# Substitutions in an antibody Fv modelled against a bacterial hydrolase

The starting design is an antibody Fv that sits against helices of L-2-amino-thiazoline-4-carboxylic acid hydrolase from Streptoalloteichus hindustanus. All structures and outcomes here come from computational prediction, not measurement, and real binding may differ.

Target sequence: MAEDTPDPVPTAIRHATERLRRYHRLRALHGASHARELMVREETANQAATLGPLLGADTLATGFARAVPILASLGLVVDFVDVSTGDEDAALELMITCTCLRAAEELGAAEREPVLCDVELAAACRALPVLSAQVLARQTDGRPCCVFRYARRRDANPGVASDPAVDGTHSDQGRGDHDE

Starting design: VH: QVQLVQSGAEVKKPGSSVKVSCKASGGSISKHAIGWVRQAPGQGLEWVGSVLAIFDATNYARKFQGRVTITADKSSNIAYMELTSLRFEDTAVYYCARKDDDDDDPWQPFILKNMDVWGQGTTVTVSS VL: QSALTQPPSASGSPGQSVTISCTGTYNSDDLVELISWYQQHAGKVPKLMIFEVILRPSGVPDRFSGSKSGNTASLTVSGLQAEDEADYYCSSFDLDSNHLVFGGGTKLTVL

Folding the sequences together gives this model.
């Protein structure tokens, strides 16, 4: 019974593999630009439904951390680190297993295109316009892990009158009383 | 192989409610979207809504918004569709369906694009 | 009205080919990119025949094929057989309305 059966591929990697196979199929039918756009539109609806509720948390890091156990149940180990500043609520996503690389290996594909991550990041920002995302590192570029940075402007807080004693002259006609 | 078995036929009066169950075997429902499709006598297929249990995410056709609740009980592996304020035109066969992804492939995302595993159907008759 | 329009009927003789169309009529730029086709015999549950425009699930004979051109997807049944007599529905997910949409169905008669 326990012969040389390979360990099952993690659920998240099986999903990424099917998504990558679908991308190649759509690319062959419609070209890369159209294939990417279709996948971004599909993922936008998913992200609105799944990621949107997480933005209700006080910080992005706290909100996204709620997804960690769900992602782990799918076989994807990620971490979120709070990197907020006074003006920005920001989190890093760290992944030691790149779904794009693992999917490419499963398909035997020579190309190491980060299309799946690009689709997910574009979809998240489209679904949740207050959110920005940037890539700091990719395993497809040979880096040890993937690092993505998510950010949103802090809500205008009662500290529009925030600690005015903190600093010197803010003869700010700039950002004065605008909401943020 | 995943199989979906639905609850039995129901006869209901206008204004009442019906709750149809859909039990999965041979696979978990927690990571897969379950869709509900109905077919009135002599008519075509009409989507009612879907649920993706692992995220507690639902999507209802606008026509049924406010009258339908679709849920999934992960521990019993049963999905439910409840339709309230029944009308005569709600008489139909109600199907649950999902994509047959190998094993526990989770990504039938919230968008359920195609369905190759169907329940046997539950006839709901609304009559006075 | 449905965003996907099918002819109500189609017919052919055994051995011939029949093509059933499915035309997007509402917000249809991407609607036909995601087309699936279902076969339903009288009194039976629907069976998926084609998904993602051209793909066949395991067990579906290769005489069933899908294609699209412009805003119209097509199901072609070649080598028509008596058991192909059924209702055929196209389906797609409308990314603008976030709805799964079915065409009105086409009754295929084998003469």
């Amino acid at each position: 019974m326990a012969e040389d059966t390979p360990d099952p591929v993690p659920t998240a990697i099986r999903h990424a593999t099917e998504r990558l196979r679908r991308y190649h199929r759509l690319r062959a039918l419609h070209g890369a630009s159209h294939a990417r756009e279709l996948m971004v539109r599909e993922e936008t609806a998913n992200q609105a439904a799944t990621l949107g509720p997480l933005l209700g948390a006080d910080t992005l890091a706290t909100g996204f951390a709620r997804a960690v156990p769900i992602l782990a149940s799918l076989g994807l180990v990620v971490d979120f680190v709070d990197v907020s500043t006074g003006d920005e609520d920001a989190a890093l996503e760290l992944m030691i297993t790149c779904t794009c690389l693992r999917a490419a290996e499963e398909l035997g594909a020579a190309e190491r295109e980060p299309v799946l991550c690009d689709v997910e990041l574009a979809a998240a920002c489209r679904a949740l316009p207050v959110l920005s995302a940037q890539v700091l590192a990719r395993q497809t570029d040979g880096r040890p892990c993937c690092v993505f940075r998510y950010a949103r402007r802090r809500d205008a807080n009662p500290g529009v009158a925030s600690d005015p004693a903190v600093d010197g002259t803010h003869s700010d006609q700039g950002r004065g009383d605008h909401d943020e | 192989q995943v199989q979906l078995v639905q609850s039995g036929a129901e006869v209901k009066k206008p204004g009442s409610s019906v709750k149809v169950s859909c039990k999965a075997s041979g696979g978990s429902i927690s990571k897969h979207a379950i869709g509900w499709v109905r077919q009135a006598p002599g008519q075509g297929l009409e989507w009612v809504g879907s649920v993706l249990a692992i995220f507690d995410a639902t999507n209802y056709a606008r026509k049924f918004q406010g009258r339908v609740t679709i849920t999934a009980d992960k521990s019993s592996n049963i999905a439910y569709m409840e339709l309230t304020s029944l009308r005569f035109e709600d008489t139909a066969v109600y199907y649950c369906a999902r994509k047959d992804d190998d094993d526990d492939d989770p990504w039938q995302p919230f968008i359920l694009k195609n369905m190759d595993v169907w329940g046997q159907g539950t006839t709901v008759t609304v009559s006075s | 009205q449905s965003a996907l329009t099918q002819p109500p009927s189609a017919s052919g003789s055994p051995g011939q080919s029949v093509t059933i169309s499915c035309t997007g009529t509402y917000n249809s730029d991407d609607l036909v990119e995601l087309i699936s086709w279902y076969q339903q015999h009288a009194g039976k549950v629907p069976k998926l025949m084609i998904f993602e425009v051209i793909l066949r699930p395991s067990g579906v004979p290769d005489r069933f094929s899908g294609s699209k051109s412009g805003n119209t997807a097509s199901l072609t049944v070649s080598g028509l057989q008596a058991e192909d007599e059924a209702d055929y529905y196209c389906s797609s997910f409308d990314l603008d309305s976030n709805h799964l949409v079915f065409g009105g169905g086409t009754k295929l008669t084998v003469l």

Numbering is sequential along each chain, and binder residues are labelled heavy or light. Heavy Phe55 lies against target Thr50 and Ile70, heavy Trp107 meets target His15 and Leu74, and the CDR-H3 backbone hydrogen-bonds to target Asn46. Light Asp30 and Asp96 form salt bridges with target Arg41, as light Glu52 does with target Arg22 and Arg25.

Each variant is built from and compared with the reference, the best design so far.

## Heavy tryptophan 107 to histidine and light glutamate 33 to asparagine

Heavy Trp107 (CDR-H3) covers target His15 and Leu74, while light Glu33 (CDR-L1) hydrogen-bonds to target His30 and touches Leu38. Predicted affinity falls, and the reference stands. Heavy His107 turns to target Arg19 and Asn46, and light Asn33 keeps only His30. Lost contact with both target leucines may be responsible.

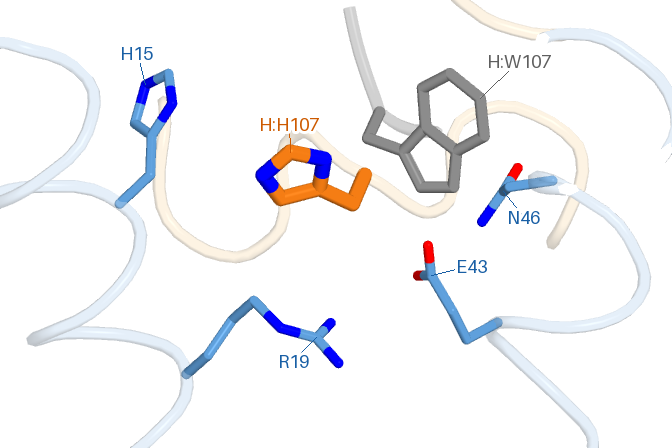
Heavy tryptophan 107 to histidine near target His15, Arg19 and Asn46, with the earlier binder overlaid on the new pose (old side chain gray, new orange, target blue). Only one of the repeated predictions is pictured each time, with dashes for its possible hydrogen bonds; the text counts only contacts that most of the models share.

## Light isoleucine 54 to phenylalanine

Light Ile54 (CDR-L2) has no consistent target contact. The variant ranks better and becomes the reference. The ring rests against target Arg25, a favorable partner for aromatics, and heavy Ile54 gains contact with target Leu74. Either could contribute.

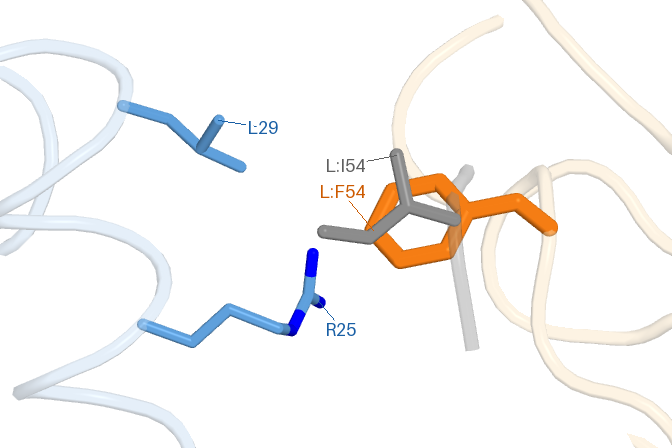
Light isoleucine 54 to phenylalanine, with target Arg25 and Leu29.

## Heavy phenylalanine 55 to tyrosine, aspartate 56 to glycine and glutamine 108 to isoleucine; light aspartate 96 to isoleucine

Heavy Phe55 (CDR-H2) touches target Thr50 and Ile70, and light Asp96 (CDR-L3) pairs with target Arg41. Heavy Asp56 and Gln108 make no lasting contact. Predicted binding is greatly reduced, so the reference is kept. The Fv cannot be placed reliably, possibly because a salt bridge disappears and a hydroxyl enters a largely nonpolar patch.

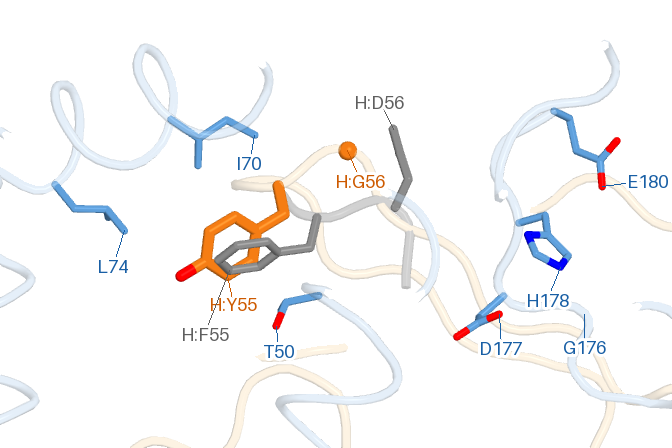
Heavy phenylalanine 55 to tyrosine and aspartate 56 to glycine, with target Thr50, Ile70 and Leu74.

## Heavy phenylalanine 55 to leucine and lysine 113 to aspartate; light leucine 34 to tyrosine and phenylalanine 93 to tryptophan

Heavy Phe55 meets target Thr50 and Ile70, and heavy Lys113 (CDR-H3) lies near the similarly charged target Arg22. Light Leu34 and Phe93 touch target Glu42 and Ala45, respectively. The variant is far inferior by the score and is discarded. Its pose is uncertain, but larger light-chain rings could crowd the helix, offsetting any relief of charge repulsion.

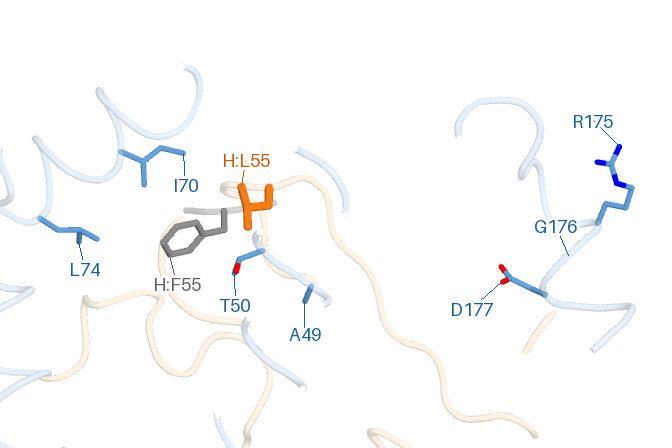
Heavy phenylalanine 55 to leucine, with target Ala49, Thr50, Ile70 and Leu74.

## Light asparagine 98 to leucine

Light Asn98 (CDR-L3) only grazes target Ala45. Predicted affinity falls sharply, leaving the reference in place. No dependable pose emerges. So faint a contact does not explain the loss; the asparagine may instead support the loop's shape.

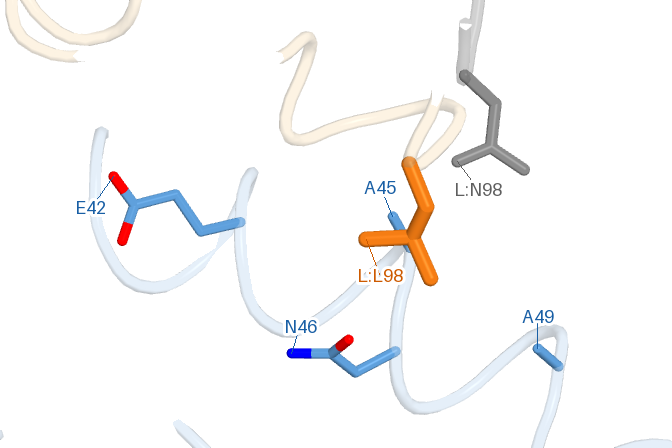
Light asparagine 98 to leucine, overlaid on the earlier pose, with target Glu42, Ala45 and Asn46.

## Heavy aspartate 56 to glutamate and aspartate 103 to glycine; light glutamate 33 to glycine and asparagine 98 to serine

Heavy Asp56 is free of steady contacts, while heavy Asp103 (CDR-H3) pairs with target Arg14 near the like-charged Glu18. Light Glu33 engages target His30 and Leu38, and light Asn98 brushes Ala45. This variant ranks far worse and is dropped. The pose shifts, and light Gly33 hydrogen-bonds through its backbone to target Arg22. Heavy Gly103 cannot pair with target Arg14, and light Asp96 loses Arg41. The glycines plausibly remove anchors and loosen their loops.

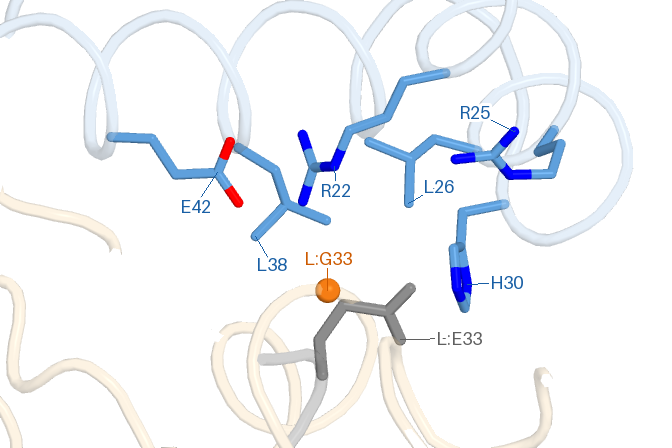
Light glutamate 33 to glycine, with target Arg22, His30 and Leu38.

## Heavy aspartate 56 to isoleucine, alanine 57 to leucine and proline 109 to tyrosine; light aspartate 96 to alanine

Heavy Ala57 and Pro109 touch target Ala49 and Asn46, respectively, and heavy Asp56 has no regular partner. Light Asp96 pairs with target Arg41. Predicted affinity is much lower, and the reference remains. The placement is unreliable; added bulk at close contacts and the missing carboxylate are both possible causes.

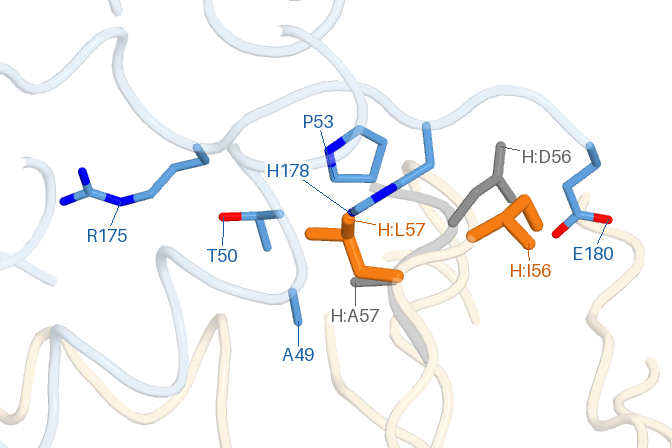
Heavy alanine 57 to leucine and aspartate 56 to isoleucine, overlaid on the earlier pose, with target Ala49, Thr50 and Pro53.

## Heavy phenylalanine 55 to serine, aspartate 56 to glutamine and alanine 57 to asparagine; light leucine 95 to glutamate

Heavy Phe55 and Ala57 cover target Thr50, Ile70 and Ala49, with heavy Asp56 uninvolved. Light Leu95 (CDR-L3) lies along target Arg41 and Glu42. A large fall in predicted affinity leaves the reference unchanged. No trustworthy pose results, perhaps because polar groups replace nonpolar contacts on both chains.

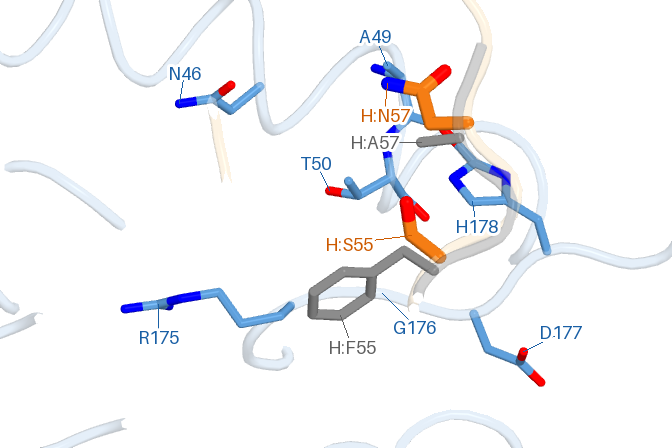
Heavy phenylalanine 55 to serine and alanine 57 to asparagine, overlaid on the earlier pose, with target Asn46, Ala49 and Thr50.

## Heavy isoleucine 54 to histidine and isoleucine 111 to phenylalanine

Heavy Ile54 (CDR-H2) contacts target Ile70 and Leu74, and heavy Ile111 (CDR-H3) contacts target Glu42. The variant ranks worse and is set aside. In a shifted pose, heavy His54 retains only target Ile70, heavy Phe111 skims Asn46, and heavy Lys31 loses Leu74. The rings may fit less snugly than the isoleucines.

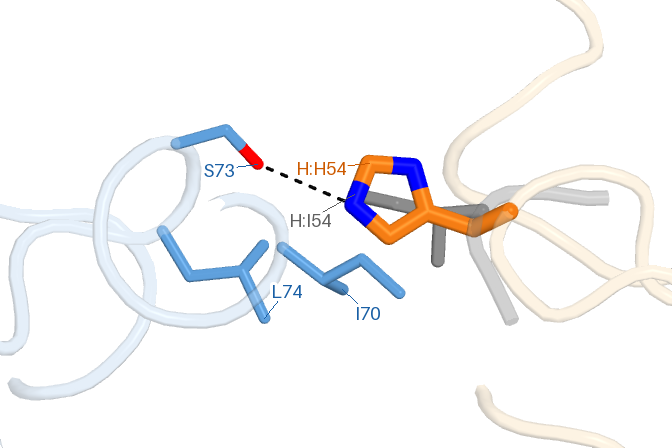
Heavy isoleucine 54 to histidine, with target Ile70, Ser73 and Leu74.

## Heavy phenylalanine 55 to glutamine and aspartate 105 to asparagine; light leucine 95 to glutamine and aspartate 96 to glutamate

Heavy Phe55 rests on target Thr50 and Ile70, while heavy Asp105 has no persistent contact. Light Leu95 touches target Arg41 and Glu42, and light Asp96 pairs with Arg41. Predicted binding is severely reduced, and the reference holds. The pose is unresolved. Although light Glu96 preserves the charge, the glutamines probably replace hydrophobic surface poorly.

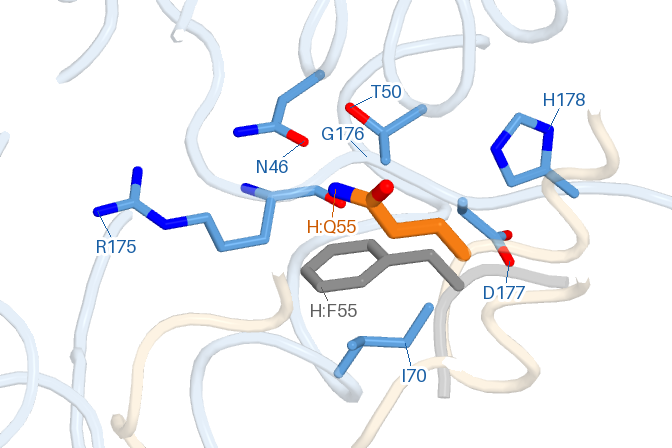
Heavy phenylalanine 55 to glutamine, overlaid on the earlier pose, with target Asn46, Thr50 and Ile70.

## Light glutamate 33 to arginine, phenylalanine 93 to isoleucine, leucine 95 to glutamine and asparagine 98 to valine

Light Glu33 engages target His30 and Leu38, and light Leu95 meets Arg41 and Glu42. Light Phe93 touches target Ala45, which light Asn98 just reaches. By the score the variant is far inferior, and it is not retained. No convincing pose is found. A positive charge facing an arginine-rich surface could be at fault, as could the reshaped CDR-L3.

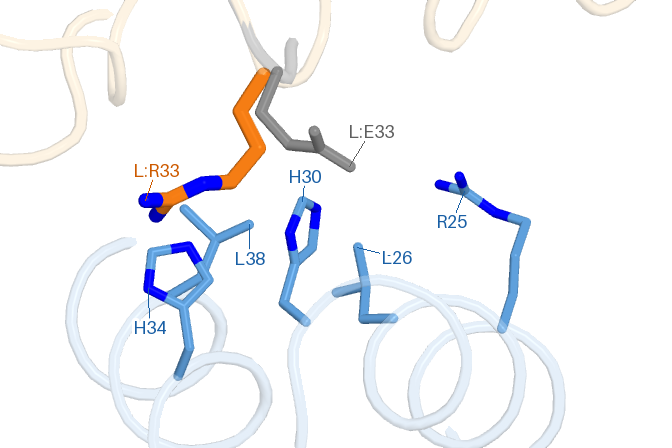
Light glutamate 33 to arginine, overlaid on the earlier pose, with target Arg25, His30, His34 and Leu38.

## Heavy proline 106 to phenylalanine

Heavy Pro106 (CDR-H3) touches target Arg14. Predicted binding is essentially unchanged, and the proline stays. The ring also reaches target His15 and Glu18, but this polar surface may offer it little reward.

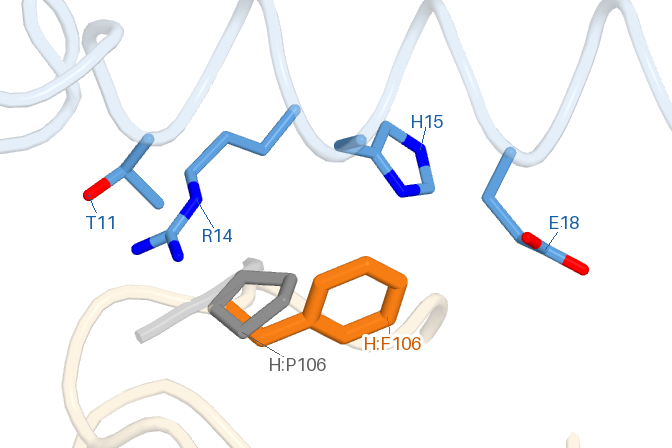
Heavy proline 106 to phenylalanine, with target Arg14, His15 and Glu18.

## Heavy phenylalanine 110 to leucine; light leucine 31 to phenylalanine, glutamate 33 to aspartate and leucine 95 to phenylalanine

Heavy Phe110 touches target Ala49 and hydrogen-bonds through its backbone to Asn46. Light Leu31 lacks a steady partner, light Glu33 engages target His30 and Leu38, and light Leu95 meets Arg41 and Glu42. Predicted affinity rises, making this the reference. Heavy Leu110 keeps the backbone bond, light Asp33 hydrogen-bonds to target His34, and light Phe31 remains unengaged. Light Phe95 extends to target Leu38, which light Leu34 now also touches. Fuller coverage of that leucine may help, though no substitution can be credited alone.

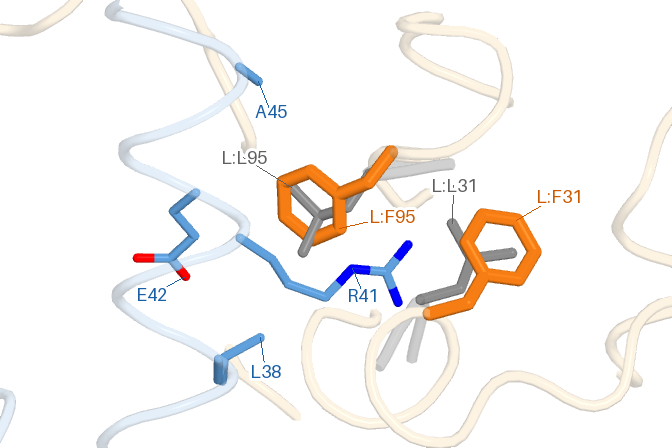
Light leucine 95 to phenylalanine and leucine 31 to phenylalanine, with target Leu38, Arg41 and Glu42.

## Heavy glutamine 108 to serine and light phenylalanine 54 to isoleucine

Heavy Gln108 (CDR-H3) has no stable contact, and light Phe54 now rests against target Leu29. The variant is superior by the score and becomes the reference. Heavy Ser108 is likewise unengaged, and light Ile54 only grazes target Leu29. Elsewhere, heavy Phe55 reaches target Leu74, heavy Trp107 hydrogen-bonds to His15, and the light Asp33 backbone bonds to His30. The serine may let CDR-H3 settle, but the substitutions are not separated, and the earlier benefit of light Phe54 may depend on context.

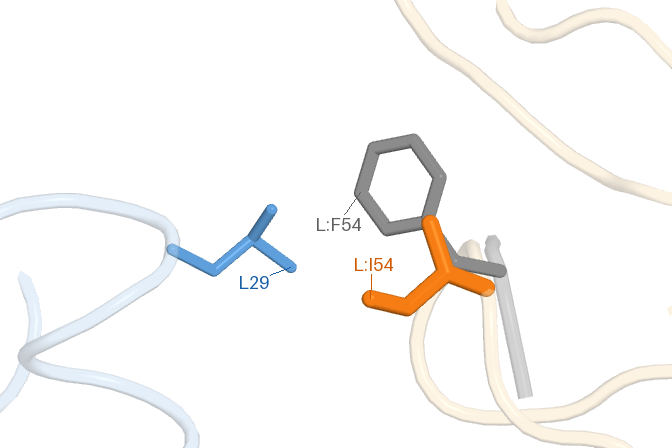
Light phenylalanine 54 to isoleucine, with target Leu29.

## The final design and what the target favors

This last reference is the best overall, with a confidently modelled interface and much higher predicted affinity than the start. It carries heavy Ser108 and Leu110 and light Phe31, Asp33 and Phe95, with light Ile54 restored.

Final design: VH: QVQLVQSGAEVKKPGSSVKVSCKASGGSISKHAIGWVRQAPGQGLEWVGSVLAIFDATNYARKFQGRVTITADKSSNIAYMELTSLRFEDTAVYYCARKDDDDDDPWSPLILKNMDVWGQGTTVTVSS VL: QSALTQPPSASGSPGQSVTISCTGTYNSDDFVDLISWYQQHAGKVPKLMIFEVILRPSGVPDRFSGSKSGNTASLTVSGLQAEDEADYYCSSFDFDSNHLVFGGGTKLTVL

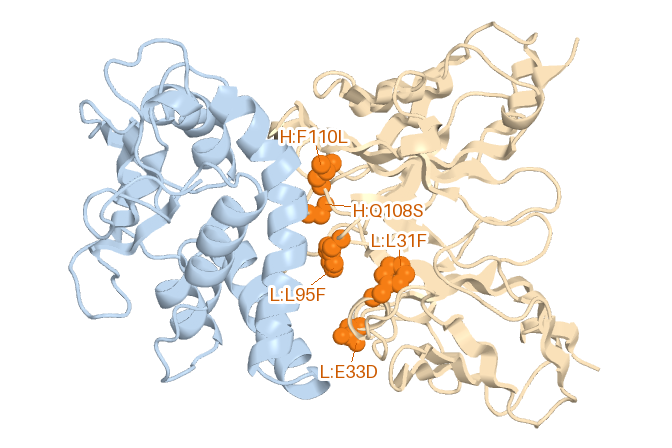
The final complex, with the target pale blue, the binder pale orange and side chains differing from the start as orange spheres.

The predictions favor hydrophobic heavy Ile54, Phe55 and Trp107 around target Ile70 and Leu74, a small heavy Ala57 against Ala49, and CDR-H3 backbone hydrogen bonds to Asn46. They also favor acidic light residues 30, 52 and 96 facing the target's arginines, a carboxylate at light 33 near its histidines, and a hydrophobic light 95 along Arg41 and Glu42.

They disfavor polar replacements at heavy 55 or light 95, added bulk at close contacts, and loss of these carboxylates, although that evidence comes from combined substitutions. Leucine at light 98 is strongly disfavored on its own, so the predictions support keeping asparagine there despite its faint contact.